The starting design is a 79-residue minibinder that lays a short strand and its third helix against an ester cyclase from Actinomycetes. All structures and binding outcomes here are computed predictions, not measurements.

Target: MGDPGGPKHGIPAALEFYRQLCKDFRAEKEERTHTYYSEDAVTIENAMTGTVPNSFMGLPGNGRRISFRILHVFEFRDGRISRENVWLDGASIVAQLTAPAQAG

Starting design: GMVFDYEPDLDPGAVGGDSPLMKKFRKKMKKAKSQKEKAKVVREMEKEYEKNKKKMSEEEQFVNKLLIYVYYDKYIYRQ

Folding the sequences together gives this model.
Amino acid sequence: MGDPGGPKHGIPAALEFYRQLCKDFRAEKEERTHTYYSEDAVTIENAMTGTVPNSFMGLPGNGRRISFRILHVFEFRDGRISRENVWLDGASIVAQLTAPAQAG
Amino acid sequence: GMVFDYEPDLDPGAVGGDSPLMKKFRKKMKKAKSQKEKAKVVREMEKEYEKNKKKMSEEEQFVNKLLIYVYYDKYIYRQ
């Protein structure tokens, strides 16, 4: 049995999360790779490519270019987006940021 | 993942609630009867957002961009 209420964050928390994400990860390419529709939700998968100038997830980036997927589940109620659950592919991000550096 | 609750219906004054622009386009979307009509509303919504975004708070801009992004996937890219 999971946490049915889970951590919930309002619009200010969402804005802060995306502000921090944009500071940590400088997007160069965003590709909408998959979209899945439910009655009252849509799931969107994006492939992101960009650089990590300083740090991301507590790991130094040193300007390294990485690619990872981000998954959004948006729920709707009465024509509004009522909830978002977002996942970043953290294992891939960690693997890329901790891999030995390669010349170009 | 990271969960964000965007339902401000118990706080009618909260930012990200039902702004006049969002109310206008939600009503237009309900009245649109075909995918083609809905796509026209989404394109109009985007144009109005771009025209007015400098007058919006960061939170209003965020909610509007998010809704436009999702509607583009639903009604335009899917076509």

Binder residues M2, F4 and Y6 form backbone hydrogen bonds with V86, E84 and S82 of a target strand. The binder's third helix runs from the target's helical L15 and Y18, across a hydrophobic patch of F74, F76 and I81, to the more polar R32, T35 and Y37.

## Step 1: K30->Y

K30, in the binder's first helix, has no lasting contact with the target. Modeling suggests that with K30->Y the binder gains a great deal of affinity, and the change is carried forward.

Y30 lies against target D78 and R80, the binder shifts, and target R80 trades its salt bridge with binder D18 for one with E7. The ring probably offers this turn a broader, firmer surface than flexible lysine does.

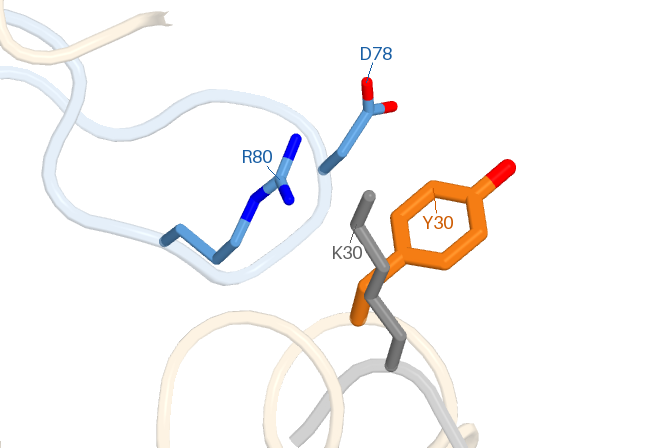
K30->Y near target D78 and R80 (blue), with the old side chain gray, the new one orange and the old binder laid onto the new pose. Here and below, any dashes link polar atoms that lie close in one sampled model; a bond that most other predictions lack is treated as absent in the text.

## Step 2: E7->D

Binder loop residue E7 forms a salt bridge with target R80 and a backbone hydrogen bond with S82. Predicted affinity after E7->D stands about level with that of the best design so far, so E7 stays.

D7 still touches target S82 and pairs with R77 instead, so one salt bridge apparently substitutes for another.

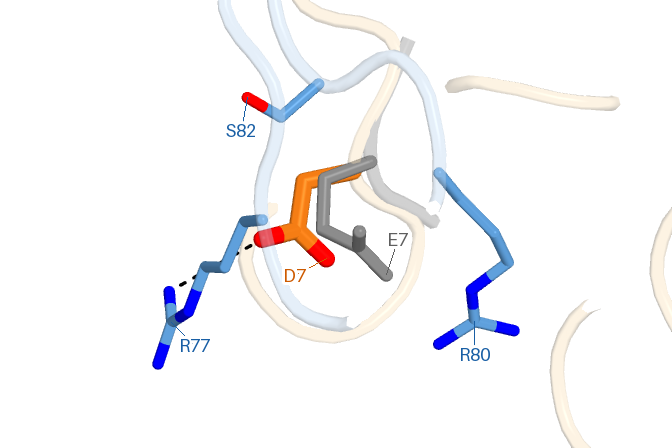
E7->D with target R77, R80 and S82.

## Step 3: K38->R

K38, in the binder's second helix, rests against target G79. Against the best design so far, K38->R likely ties on binding, and it is not kept.

R38 meets the same glycine, which has no side chain to engage arginine's larger charged group.

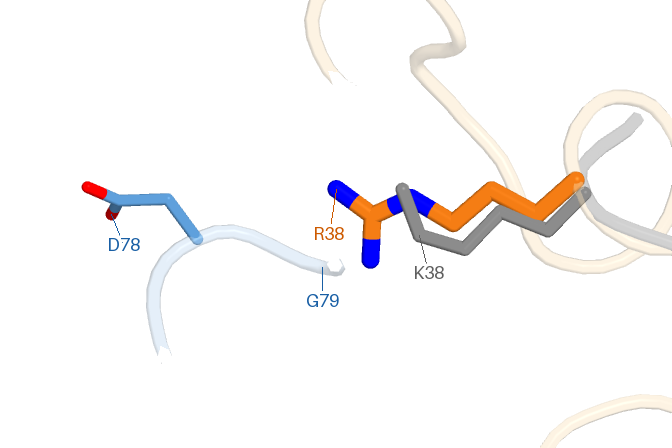
K38->R beside target D78 and G79.

## Step 4: Y30->A + D73->N

Binder Y30 touches target D78 and R80, while D73, in the third helix, forms a salt bridge with target R32 and touches Y37 and V42. For binding, the pair is predicted to be strongly detrimental, and it is dropped.

A30 loses steady contact, neutral N73 sits against target F76, and the binder shifts. Losing the ring, the salt bridge or both could be responsible.

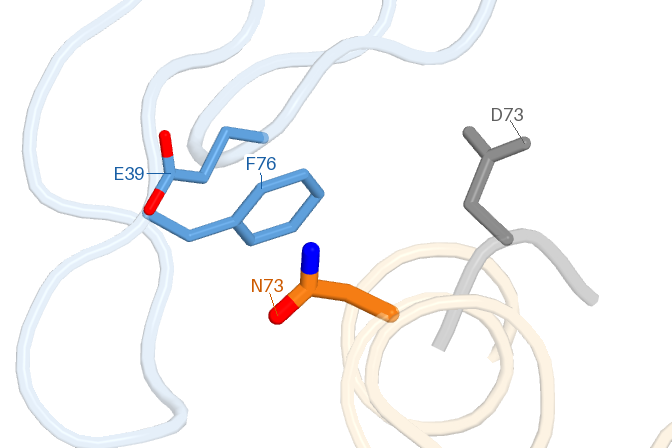
D73->N with target E39 and F76, the old binder laid onto the new pose.

## Step 5: Y6->E

Binder Y6 nestles between the target's G10, I11 and A14 and its strand from I81 to E84, hydrogen-bonding to S82 and E84. In the Y6->E variant, predicted recognition of the target is far poorer, so Y6 stays.

The variant cannot be placed reliably on the target. Glutamate plausibly leaves the ring's space unfilled and brings a negative charge close to target E84.

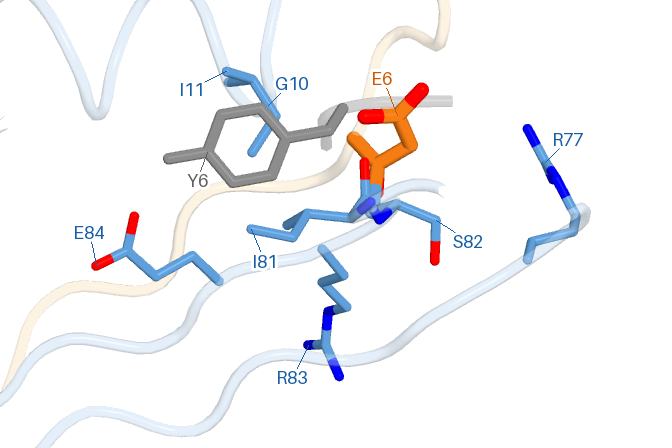
Y6->E among target G10, I11, R77 and I81 to E84.

## Step 6: M2->E + V63->G

Binder M2 touches target K8 and F17, and V63, in the third helix, touches target L15 and Y18. The modeled complex binds much less tightly than that of the best design so far, and neither change is kept.

E2 retains target F17 and the backbone bond to V86, but G63 loses contact and the binder moves. Glycine removes hydrophobic surface and tends to weaken helices, while a charge may suit target F17 poorly; the effects cannot be separated here.

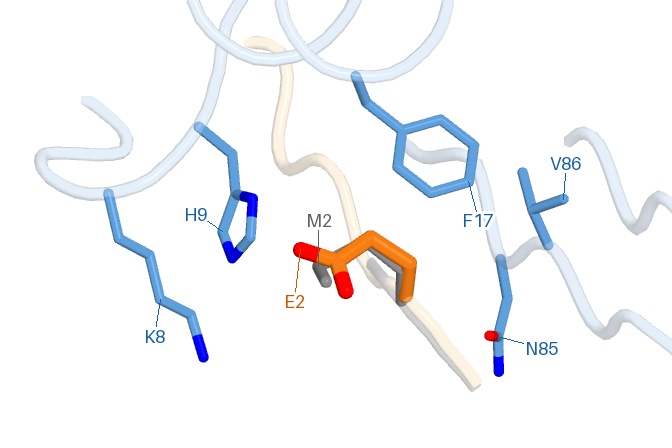
M2->E near target K8, F17 and V86.

## Step 7: Y77->F

Y77, late in the binder's third helix, only grazes target Y37. Modeling suggests that with Y77->F the binder roughly retains its affinity, and Y77 stays.

F77 is just as peripheral, so the hydroxyl probably contributes little.

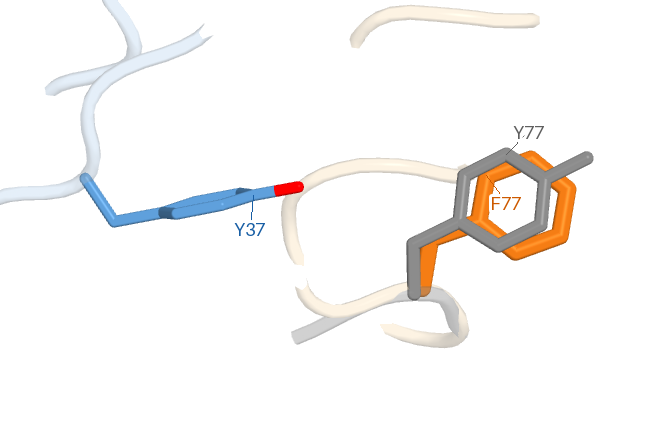
Y77->F beside target Y37.

## Step 8: K74->M

K74, in the binder's third helix, touches target F76 and hydrogen-bonds to the backbone of E39. Predicted affinity after K74->M stands above that of the best design so far, and the change is carried forward.

M74 gives up that bond but settles against target D40, A41, V42 and F76, and binder Y75 also reaches F76. An uncharged, flexible side chain seems a better match for this largely hydrophobic spot.

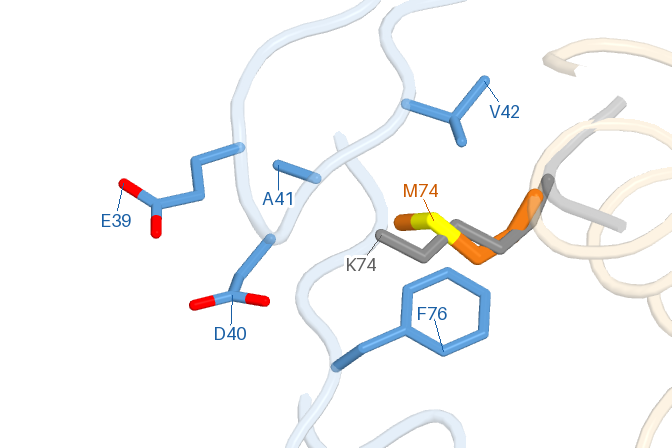
K74->M with target E39 to V42 and F76.

## Step 9: D18->S

Binder loop residue D18 brushes target I11 and P12. Against the best design so far, D18->S likely ties on binding and is set aside.

S18 skims the same target residues and L15, probably too lightly to matter.

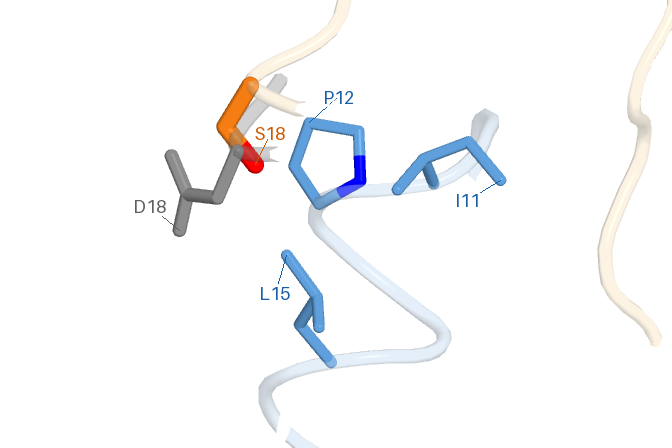
D18->S near target I11, P12 and L15.

## Step 10: M2->S + E7->M

Binder M2 touches target D3, K8 and F17, while binder E7 touches target S82 and pairs with R80. For binding, these changes are predicted to be highly detrimental, and both are dropped.

No dependable bound arrangement emerges. Less hydrophobic surface at binder position 2 or the missing charge at position 7 could each contribute.

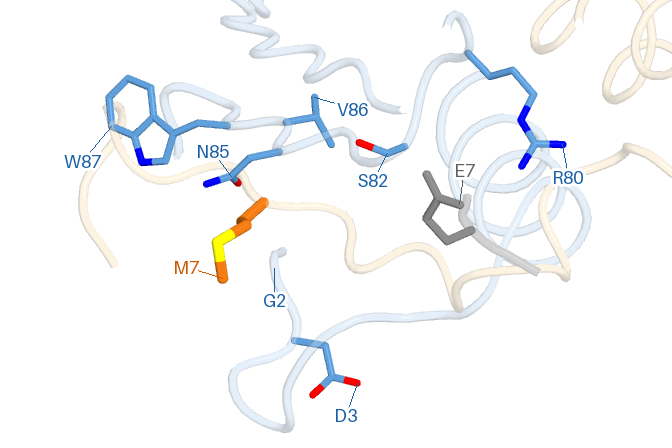
E7->M with target residues including R80 and S82, the variant laid onto the earlier design's pose.

## Step 11: V70->A + D73->E

Binder V70 sits on target F74, F76 and I81, and binder D73 pairs with target R32 and touches Y37 and V42. In this variant, predicted recognition of the target is better, and both changes are carried forward.

A70 touches only target F74. E73 lacks the salt bridge but lies along target T35, Y37 and V42, hydrogen-bonding to Y37, and binder Y69 gains target R32 and I44. Glutamate's reach may help, or alanine may let the helix settle; neither can take the credit alone.

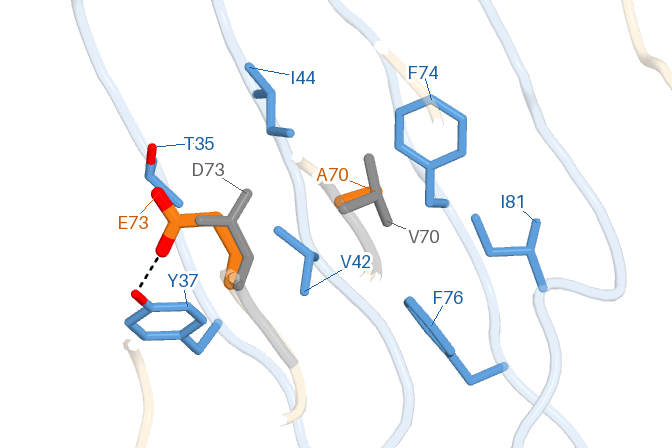
V70->A + D73->E with target T35, Y37, V42, F74, F76 and I81.

## Step 12: M2->V

Binder M2 now lies against target F17 and V86. The M2->V complex is expected to bind about as tightly as the best design so far, so M2 stays.

V2 keeps the backbone bond to target V86 and touches M1, K8 and F17. Valine is hydrophobic and favors strands, which may make it an adequate substitute.

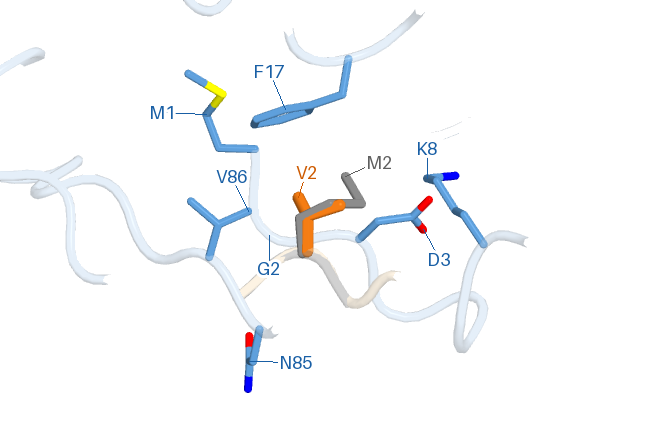
M2->V near target M1, K8, F17 and V86.

## Step 13: Y71->F + E73->S

Binder Y71 touches target F76, R80 and I81 and hydrogen-bonds to the I81 backbone, while binder E73 hydrogen-bonds to target Y37. Modeling suggests that with both changes the binder loses affinity, and they are not kept.

F71 retains the ring contacts and S73 still touches target Y37 and V42, but both hydrogen bonds disappear. Either loss may explain the decline.

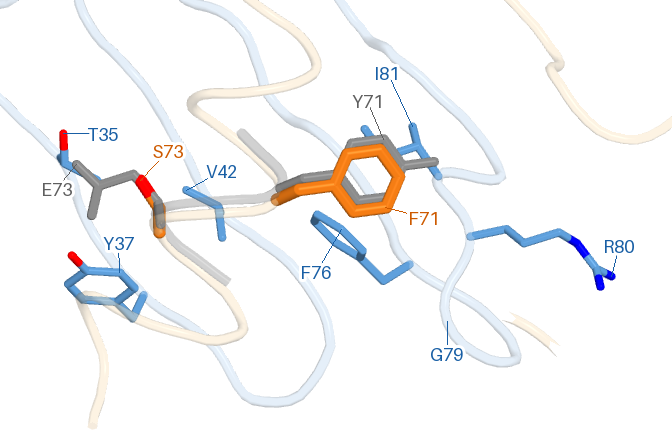
Y71->F + E73->S with target Y37, V42, F76, R80 and I81.

## Step 14: E58->H

E58, early in the binder's third helix, touches target C22 and forms a salt bridge with target R26. Predicted affinity after E58->H is about level with that of the best design so far, and E58 stays.

H58 keeps only the C22 contact, suggesting that this outlying salt bridge is dispensable.

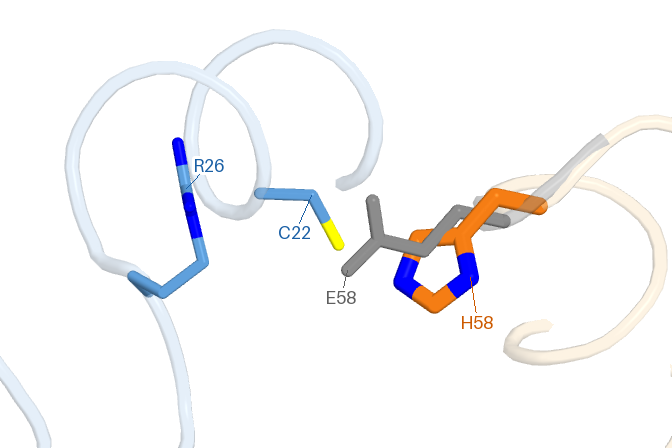
E58->H beside target C22 and R26.

## Step 15: R26->D

The binder's own R26, in its first helix, lies against the like-charged target R80 and hydrogen-bonds to the backbone of I81. Against the best design so far, R26->D likely ties on binding and is not adopted.

D26 forms a salt bridge with target R80 but loses the hydrogen bond, and binder M29 and K38 leave target G79. The gains and losses may cancel.

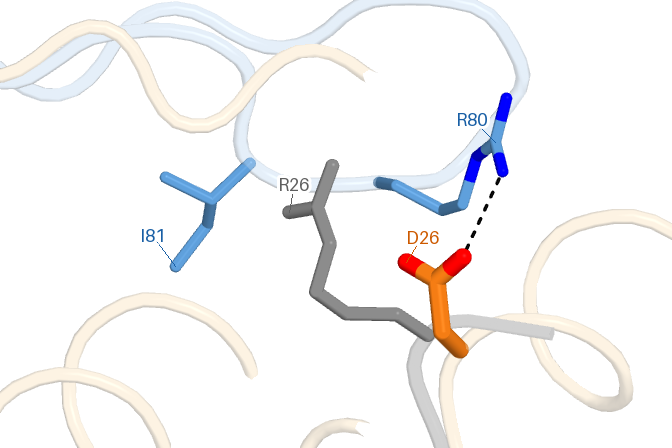
Binder R26->D with target R80 and I81.

## Step 16: L66->Q

L66, in the binder's third helix, touches target Y18, H72 and F74. For binding, L66->Q is predicted to be roughly neutral, so L66 stays.

Q66 keeps target H72 and hydrogen-bonds to target E30, which also pairs with binder K65. At this border of the hydrophobic patch, polar contacts appear to repay the lost packing.

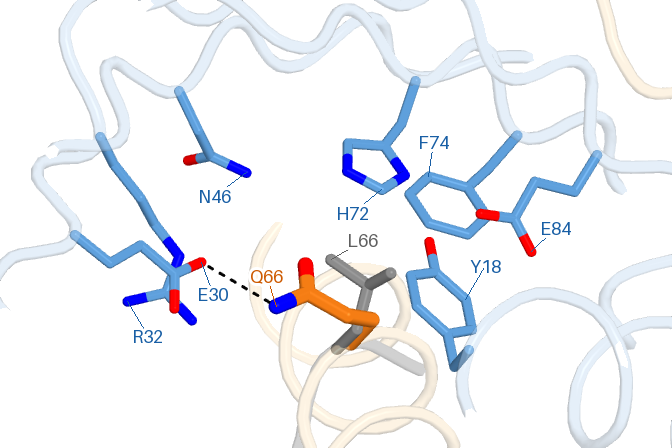
L66->Q among target Y18, E30, H72 and F74.

## Step 17: L67->F

Binder L67 rests on target F74 and I81. The modeled L67->F complex binds about as tightly as the best design so far, and L67 stays.

F67 keeps both contacts and reaches target I11. The contacts do not explain why this brings no gain.

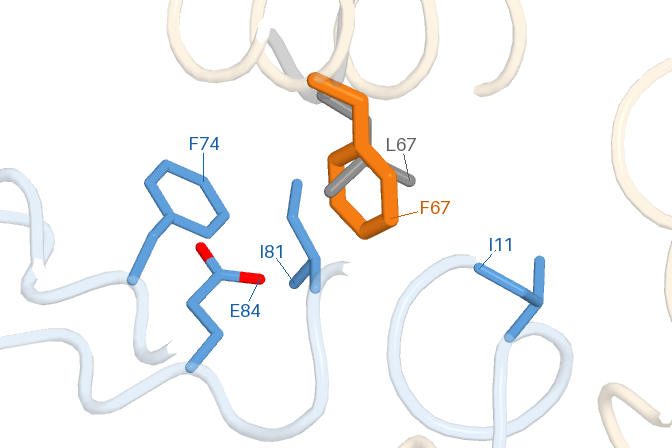
L67->F with target I11, F74, I81 and E84.

## The best design and what the target favors

The best design overall comes from step 11. It carries K30->Y + V70->A + D73->E + K74->M and is predicted to bind far better than the start, with a confidently modeled interface.

Final design: GMVFDYEPDLDPGAVGGDSPLMKKFRKKMYKAKSQKEKAKVVREMEKEYEKNKKKMSEEEQFVNKLLIYAYYEMYIYRQ

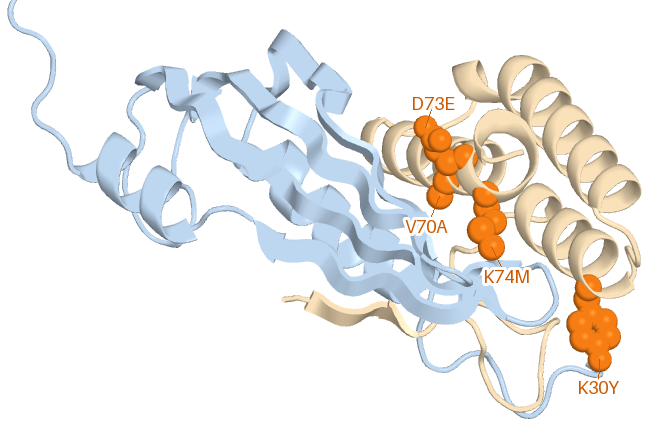
The final complex, with the target pale blue, the binder pale orange and side chains that differ from the start as orange spheres.

The predictions favor a binder that pairs its backbone with target S82, E84 and V86, with tyrosine at binder position 6 and hydrophobic residues at 2 and 4 beside target F17. They also favor tyrosine at binder position 30, against target D78 and R80.

Along the third helix, the favored design covers target L15, Y18, F74 and I81 with nonpolar side chains at 63, 67 and 70, and prefers methionine to lysine at 74, against target V42 and F76. Binder Y71 and E73 add hydrogen bonds to target I81 and Y37, though the evidence for positions 70, 71 and 73 comes only from paired changes. Binder positions 18, 26, 38, 58, 66 and 77 tolerate the substitutions tried.

The predictions argue most directly against glutamate at binder position 6. With the caution due to paired changes, they also disfavor a polar residue at 2, losing the acid at 7 or 73, cutting back the side chain at 30 or 63, and removing the hydroxyl at 71.